Minibinder design against adenosylcobinamide-phosphate guanylyltransferase

The starting design is a 63-residue minibinder that lays two helices and neighbouring loops against strands of the target, adenosylcobinamide-phosphate guanylyltransferase from Eubacteriales. All structures and effects on binding here are computed estimates, not measurements.

Target sequence: MIFIFGGKHQGKTTYALTQYGPKLNICDLATEKNLDNMYEADLIKNIQDGVSSLLQQEISPTNYFAANIDRLKHKILLGTEIGCGIVPLEQTKRIWRDETGRVYQILVSHAKVVERVWAGIAIRLKG

Starting binder sequence: SNNGGSIDLTDSMRQRVLKSIRPQKKKISRKRLELFLKDFEEEVIDKKKFKKLEKEVYEIYDQ

This is the structural model for those sequences.
């Protein structure tokens, strides 16, 4: 498993496709609300939106990803960092931020390669 | 709220940054490298360690 994360608009998707593509089937969790479909893809983007979908279904995102992590082990996962340095005022958005961070910790723990992207530049943190 | 950054620039982390930059330097404009360093500095706990790393990054890039 490869996990690539960073702030919004930092060039994660372009970096991932340049580094590991171009022949990748992509699942975008910003538009795909049925997470079962992500297991058919090579690259799963917008993991933070998958967390949001699970929360709306009243499914624990941390339990979901921990239980299914072996099904992700050959995939590339892209996550946007949420509310870095800013605490959301709304409880739902605060829960989403905190749960997303906990899911990212699970992904970092199980990934063979972890990279963080700033301004289109990837820094390898693990692997 | 603590705005002092979250990245500890241990020797291991410093080497990871340099190792990551070296193969990308021909693909990165100097302006993009400056944006990266500016954003990265904001997240580093010890700004003195960052200044040392910044010098090393430019030395690699300018070679």
């Amino acid at each position: 498993m490869i996990f690539i994360f960073g702030g919004k608009h930092q060039g994660k998707t372009t970096y991932a496709l340049t580094q590991y593509g171009p022949k990748l089937n992509i699942c975008d969790l910003a538009t795909e609300k049925n997470l079962d479909n992500m297991y058919e893809a090579d690259l799963i983007k917008n993991i933070q939106d998958g967390v949001s979908s699970l929360l709306q279904q009243e499914i624990s995102p941390t339990n979901y990803f921990a239980a299914n992590i072996d099904r992700l082990k050959h995939k590339i996962l892209l996550g946007t960092e949420i509310g870095c340095g800013i605490v959301p005022l709304e409880q739902t958005k605060r829960i989403w931020r905190d749960e997303t961070g906990r899911v990212y910790q699970i992904l970092v723990s199980h990934a063979k390669v972890v990279e963080r992207v700033w301004a289109g530049i990837a820094i390898r943190l693990k692997g | 709220s603590n705005n002092g950054g979250s990245i500890d620039l241990t020797d291991s982390m410093r080497q990871r940054v340099l190792k990551s930059i070296r193969p990308q330097k021909k693909k990165i404009s100097r302006k993009r490298l400056e944006l990266f360093l500016k954003d990265f500095e904001e997240e580093v706990i010890d700004k003195k360690k960052f200044k040392k790393l910044e010098k090393e990054v430019y030395e690699i890039y300018d070679q």

On the binder's first helix, Met13 and Arg16 rest on target Leu125, while Val17, Ser20 and Ile21 meet target Ile123. Arg16, Ser20 and Gln24 also hydrogen-bond to the target backbone. In the binder's loops, Ile7 touches target Trp118 and Ile28 touches target Ile121. On its second helix, Arg32 meets target Ala119 and Ile121, and Phe36 spans target Trp118, Ile121 and Ile123. Binder Phe40 and Glu43 also engage Trp118, with Glu43 forming a salt bridge to target Arg116. Mutations always refer to the binder.

Round 1 tries p.Ile28Val/p.Phe40Glu. Judged against the running best, still the starting design, its predicted hold is far looser. No reliable pose emerges. Valine shortens the loop's contact with target Ile121, and glutamate puts a charge where phenylalanine covered target Trp118. That charge is plausibly costly, though the two effects are not separated.

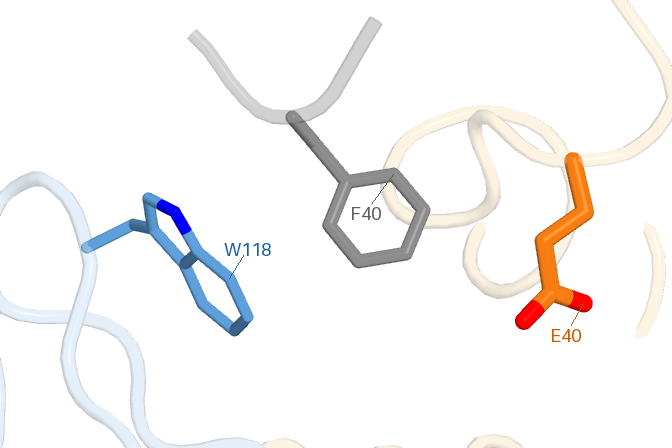
Close-up of p.Phe40Glu by target Trp118, overlaid on the earlier pose, with the old side chain gray, the new one orange and target residues blue. The close-ups each come from a single predicted structure, whose polar contacts are dashed; some don't hold up in repeat predictions, and the text doesn't count them.

In round 2, the computed binding call for p.Ile28Leu/p.Phe36Tyr is a large loss, with no dependable placement. Leucine moves the branch point beside target Ile121, and tyrosine adds a hydroxyl among target Trp118, Ile121 and Ile123. These nonpolar contacts may be sensitive to even modest changes of shape or polarity.

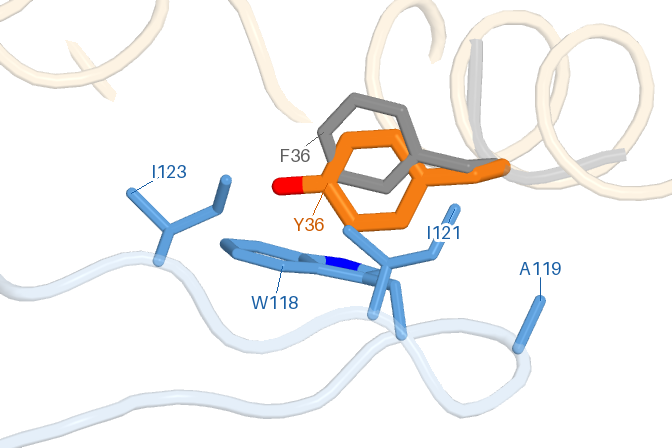
The p.Phe36Tyr mutation, overlaid on the earlier pose, with target Trp118, Ala119, Ile121 and Ile123.

Round 3, p.Asn2Ala/p.Asp39Asn, confers improved predicted binding and becomes the running best. Loop position 2 has no lasting contact in either form. Position 39, on the second helix, grazes target Gln10 and Trp118 both before and after, while binder Leu35 newly settles on target Ala119. Removing a charge at the interface edge may help, but neither mutation is tested alone.

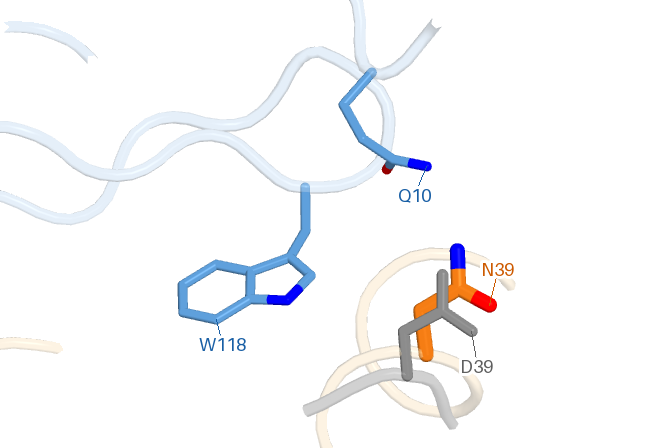
The p.Asp39Asn mutation beside target Gln10 and Trp118.

With p.Arg16Glu/p.Phe36Met in round 4, the modelled hold is much looser than the running best's, and the binder finds no convincing position. Arg16 had been hydrogen-bonding to the backbone of target Arg124 and Leu125, which glutamate's side chain is ill suited to do. Methionine also replaces the broad ring at 36 with a narrow, flexible chain. Either could be responsible.

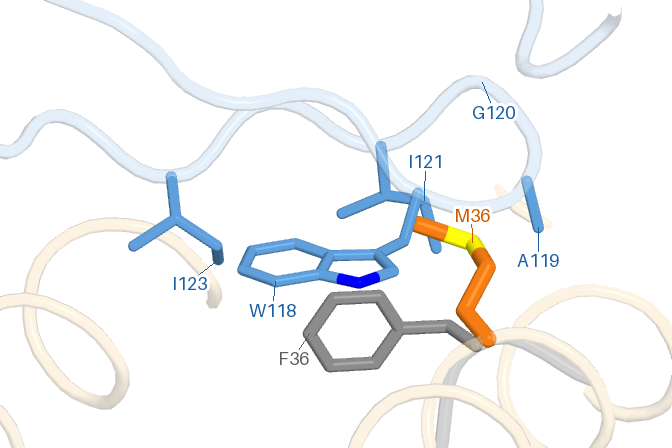
The p.Phe36Met mutation, overlaid on the earlier pose, near target Trp118, Ile121 and Ile123.

For round 5, p.Arg16Trp/p.Gln24Phe, the predicted call is a large loss. Trp16 keeps none of the arginine's contacts, and Phe24 only brushes target Ala122, whose backbone glutamine had hydrogen-bonded. The binder shifts. Its Phe36 picks up target Ala119, but Ile7 leaves target Trp118, Met13 leaves target Leu125, and Ser20 loses its bond to target Arg124. The bulky rings appear to unseat the first helix.

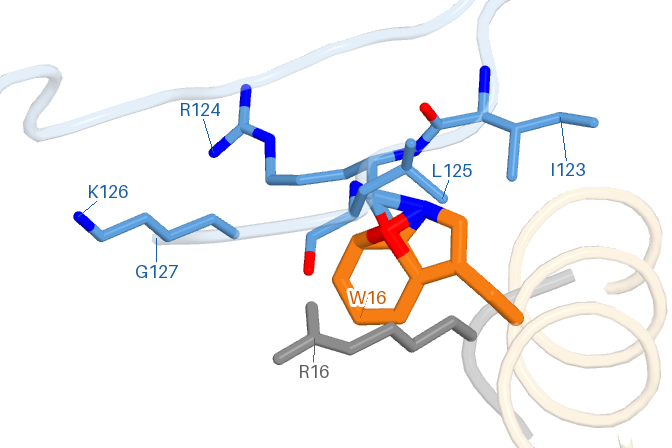
The p.Arg16Trp mutation beside the target stretch from Ile123 to Gly127.

In round 6, p.Ile28Tyr/p.Leu33Lys is predicted to confer greatly diminished binding, and its pose is uncertain. Ile28 had rested on target Ile121, with Leu33 of the second helix at the fringe of that contact. A large ring and a positive charge probably suit this nonpolar spot poorly.

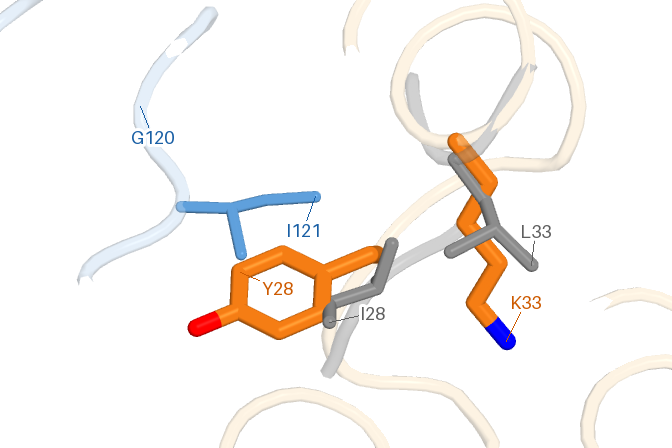
The p.Ile28Tyr/p.Leu33Lys pair near target Gly120 and Ile121.

Round 7 brings p.Arg16Ala/p.Arg22Ala. Its predicted hold is firmer, and it takes over as the running best. Ala16 gives up the backbone hydrogen bonds and the contact with target Leu125, merely skimming target Ile123 and Arg124. Position 22 has no persistent contact either way. The contacts do not explain the gain, although alanine's preference for helices could steady the first helix. Arg16 is evidently dispensable here, so losing its bonds is unlikely to account by itself for rounds 4 and 5.

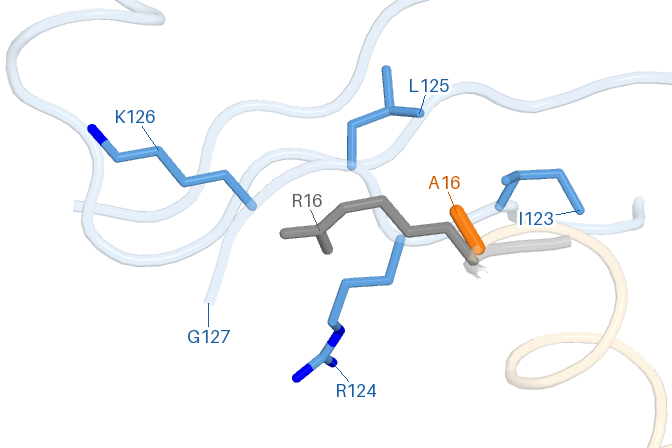
The p.Arg16Ala mutation near target Ile123, Arg124 and Leu125.

In round 8, the modelled call for p.Gly4Pro/p.Asn39Asp is a heavy loss, leaving no trustworthy pose. Proline constrains a loop position that had no regular contact, and aspartate restores the charge near target Gln10, Trp118 and Ala119. This fits a preference for neutral asparagine, but the starting design docked with Asp39, so the proline may matter too.

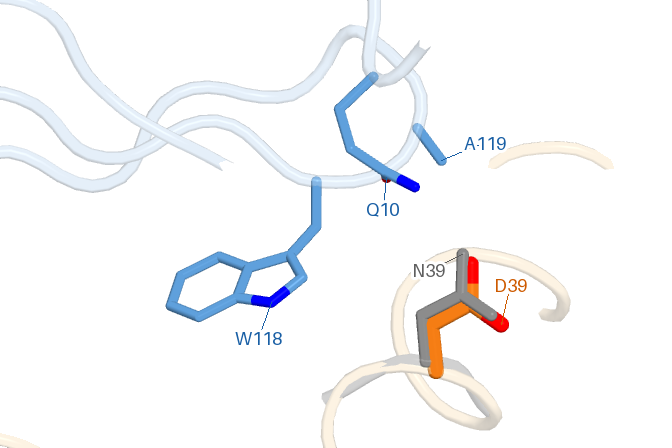
The p.Asn39Asp mutation, overlaid on the earlier pose, with target Gln10, Trp118 and Ala119.

Round 9, p.Leu33Pro/p.Asn39Gln, confers much weaker predicted binding than the running best, without a settled pose. Both original residues touched the target only lightly, Leu33 at target Ile121 and Asn39 around target Trp118. Proline lacks the backbone hydrogen a helix needs, so distortion of the second helix is a likely cause that would mask any effect of the longer amide.

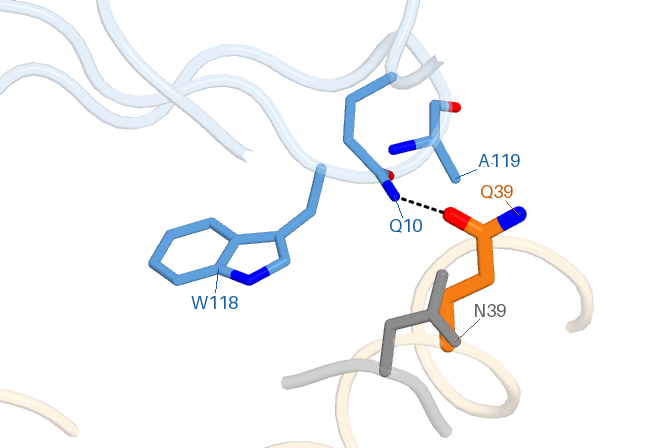
The p.Asn39Gln mutation beside target Gln10, Trp118 and Ala119.

Round 10 tests p.Leu35Ser/p.Phe36Tyr, whose computed hold is far looser. The binder cannot be placed with confidence. Serine removes the nonpolar side chain that covered target Ala119, and tyrosine again brings a hydroxyl toward target Trp118, Ile121 and Ile123. Its recurrence with a different partner casts suspicion on Tyr36.

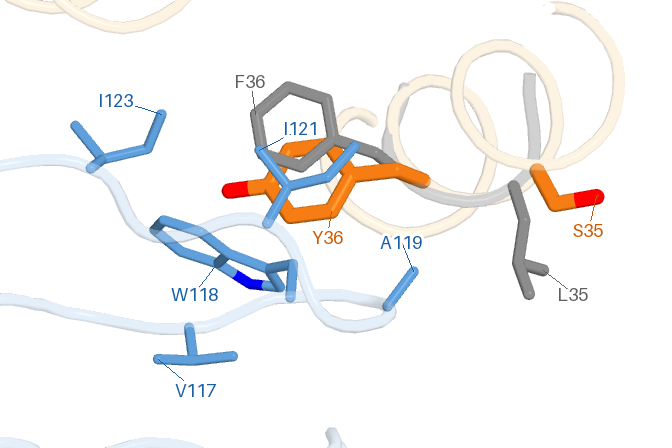
The p.Leu35Ser/p.Phe36Tyr pair, overlaid on the earlier pose, with target Trp118, Ala119, Ile121 and Ile123.

For p.Met13Gly/p.Gln24Glu in round 11, the predicted call is a large loss, and no clear binding arrangement remains. Glycine removes the side chain that lay on target Leu125 and tends to loosen a helix. Glutamate adds charge where Gln24 now only grazes target Ala122. The glycine looks the more disruptive, though that is an inference.

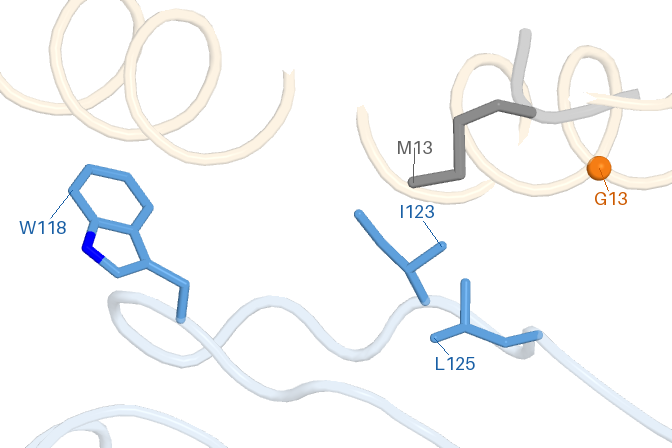
The p.Met13Gly mutation with target Trp118, Ile123 and Leu125.

In round 12, p.Arg32Pro/p.Leu35Gly confers sharply diminished binding in the prediction, with no credible pose. Arg32 had lain against target Ala119 and Ile121, and Leu35 against Ala119. Both replacements cut away contact surface and are poor helix formers, so packing and fold may suffer together.

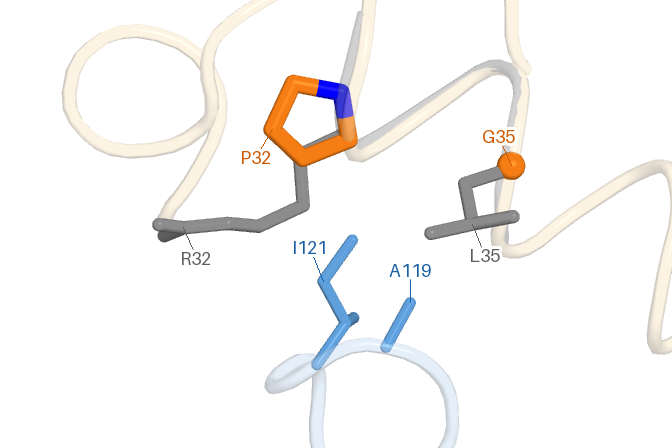
The p.Arg32Pro/p.Leu35Gly pair, overlaid on the earlier pose, near target Ala119 and Ile121.

Round 13 is p.Ile7Lys/p.Ile28Val. Against the running best, its predicted hold is looser. Val28 still reaches target Ile121, whereas Lys7 drops the contact isoleucine made with target Trp118. That points to the charged loop residue as the likelier cost. Since Val28 permits a pose here, suspicion in round 1 also shifts toward Glu40.

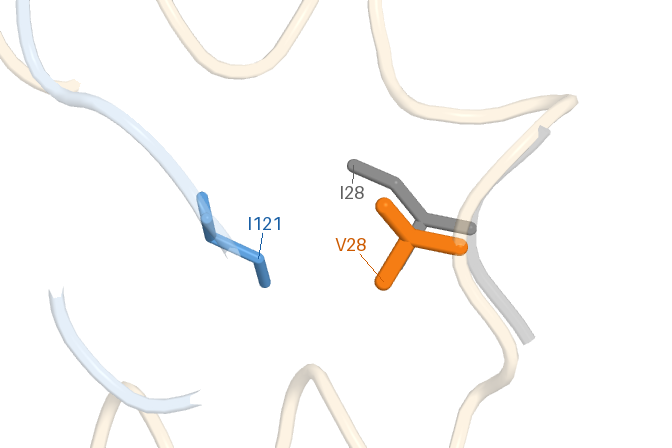
The p.Ile28Val mutation against target Ile121.

In round 14, the computed call for p.Arg32Trp/p.Phe36Leu is a large loss, and the docking is unresolved. Tryptophan puts a rigid bulk where arginine's slender chain met target Ala119 and Ile121. Leucine stays nonpolar but may be too small to span target Trp118, Ile121 and Ile123 as phenylalanine did.

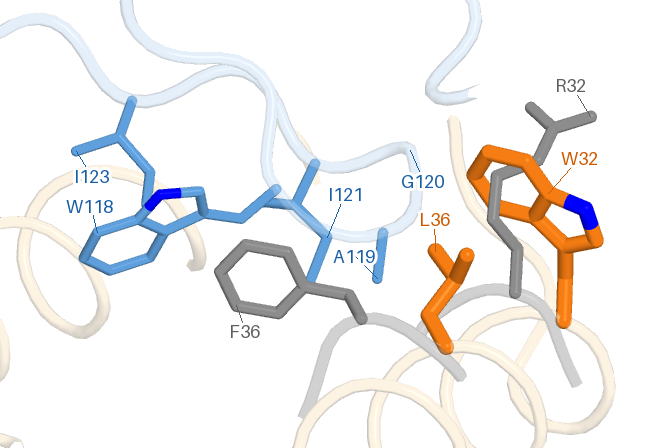
The p.Arg32Trp/p.Phe36Leu pair with target Trp118, Ala119, Ile121 and Ile123.

Round 15, p.Gly5Leu/p.Phe40Leu, confers essentially no change in predicted binding, so the running best stands. Loop position 5 stays free of lasting contacts. Leu40 rests on target Trp118 as phenylalanine did, and binder Met13 now reaches that ring too. Position 40 seems to need nonpolar surface more than an aromatic ring.

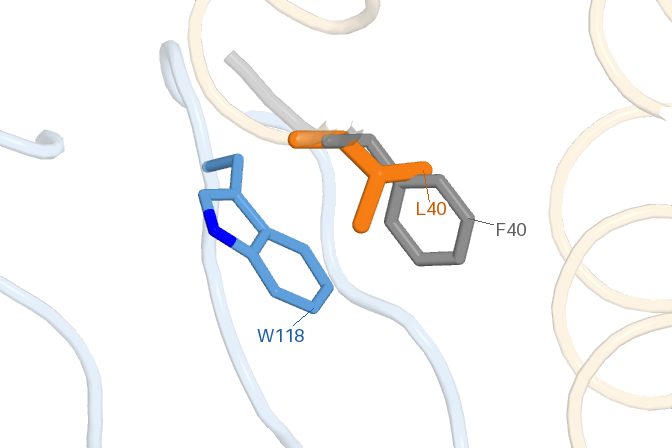
The p.Phe40Leu mutation against target Trp118.

With p.Ile28Asn/p.Phe40His in round 16, the modelled hold is much looser and no pose is well supported. Polar side chains replace the nonpolar ones on target Ile121 and Trp118. Histidine keeps a ring, but its polarity may make it a poorer partner for tryptophan than leucine is. Asn28 could equally contribute.

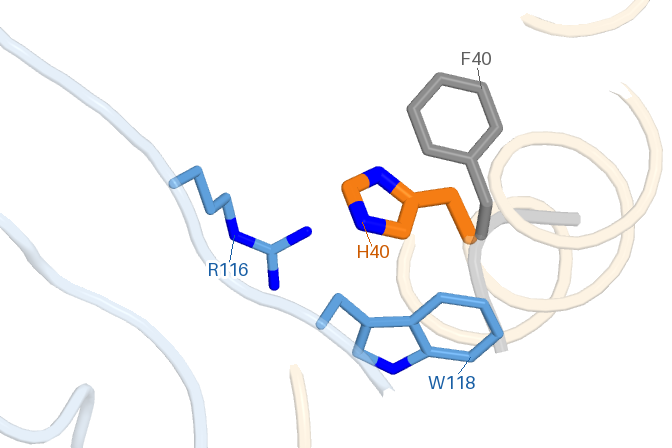
The p.Phe40His mutation near target Arg116 and Trp118.

For round 17, p.Asp8Glu/p.Glu43Asp, the predicted call is a gain, making this the running best. Loop position 8 has no sustained contact before or after. Asp43 keeps the salt bridge to target Arg116 and the hydrogen bond to target Trp118, but gives up glutamate's packing against that ring, which binder Asn39 now lies against. The shorter acid may let the second helix sit more snugly, though its share of the gain is not isolated.

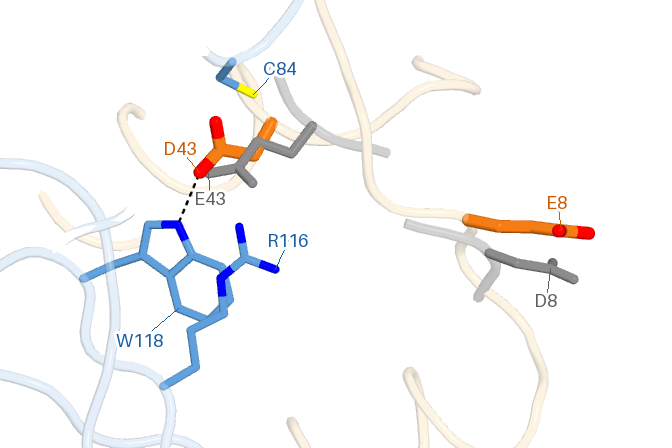
The p.Asp8Glu/p.Glu43Asp pair with target Cys84, Arg116 and Trp118.

In round 18, p.Gly4Trp/p.Ile28Ala is predicted to confer far poorer binding, with no reliable placement. Gly4 had just grazed target Cys84, where tryptophan may not fit, and alanine removes most of the side chain that covered target Ile121. Crowding at one site and a gap at the other are both plausible.

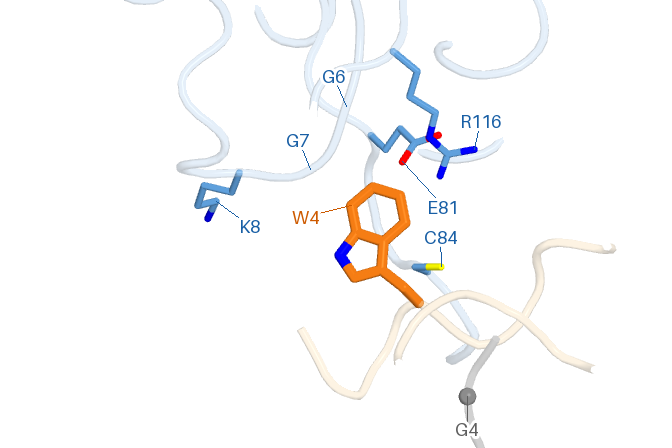
The p.Gly4Trp mutation, overlaid on the earlier pose, near target Lys8, Glu81, Cys84 and Arg116.

Round 19 tries p.Val17Tyr/p.Asp43Gln, and its predicted hold is far looser than the running best's. The pose is again uncertain. Tyrosine may crowd target Ile123, where the compact valine sat. Glutamine could still hydrogen-bond to target Trp118, but it lacks the charge to form a salt bridge with target Arg116.

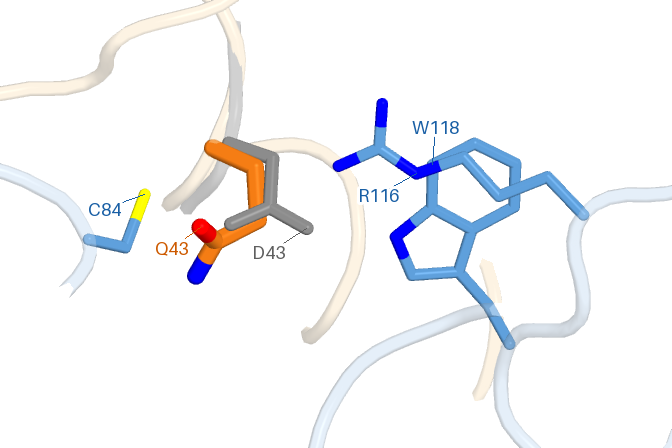
The p.Asp43Gln mutation, overlaid on the earlier pose, with target Cys84, Arg116 and Trp118.

The best design overall comes from round 17 and carries p.Asn2Ala/p.Asp8Glu/p.Arg16Ala/p.Arg22Ala/p.Asp39Asn/p.Glu43Asp. It is predicted to bind far better than the start, with a confidently modelled interface.

Final binder sequence: SANGGSIELTDSMRQAVLKSIAPQKKKISRKRLELFLKNFEEDVIDKKKFKKLEKEVYEIYDQ

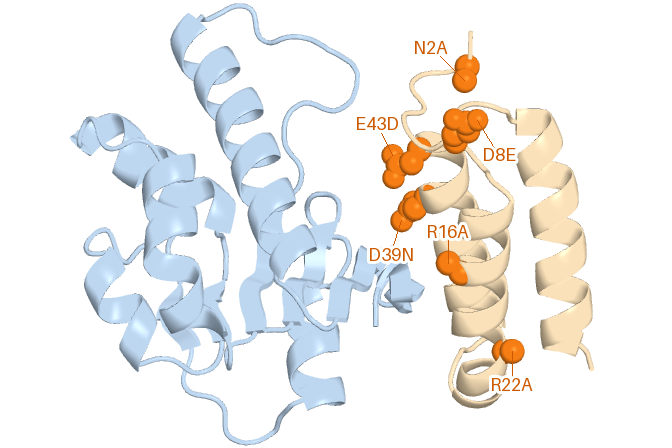
The final complex, with the target pale blue, the binder pale orange and side chains that differ from the start shown as orange spheres.

The predictions favor a binder that covers the target's nonpolar strand residues with closely fitting side chains. At the centre, they favor phenylalanine at binder position 36, spanning target Trp118, Ile121 and Ile123. Binder Ile7 and a nonpolar residue at 40, phenylalanine or leucine, cover more of Trp118. Binder Ile28 and the slender chain of Arg32 meet target Ile121, and Leu35 covers target Ala119. On the first helix, Met13 lies on target Leu125 and the compact Val17 on target Ile123, while Ser20 hydrogen-bonds to the backbone of target Arg124.

At the polar edge, the predictions favor a short acid at binder position 43, pairing with target Arg116 and hydrogen-bonding to Trp118. They also favor neutral Asn39, which in the final design rests on Trp118 and hydrogen-bonds to target Gln10. Alanine suffices at binder positions 16 and 22. They disfavor charged or polar replacements at 7, 28 and 40, departures from phenylalanine at 36, bulky rings at 4, 16, 17, 24, 28 and 32, and proline or glycine introduced into the helices. Because every mutation comes paired with another, these single-position preferences remain inferences.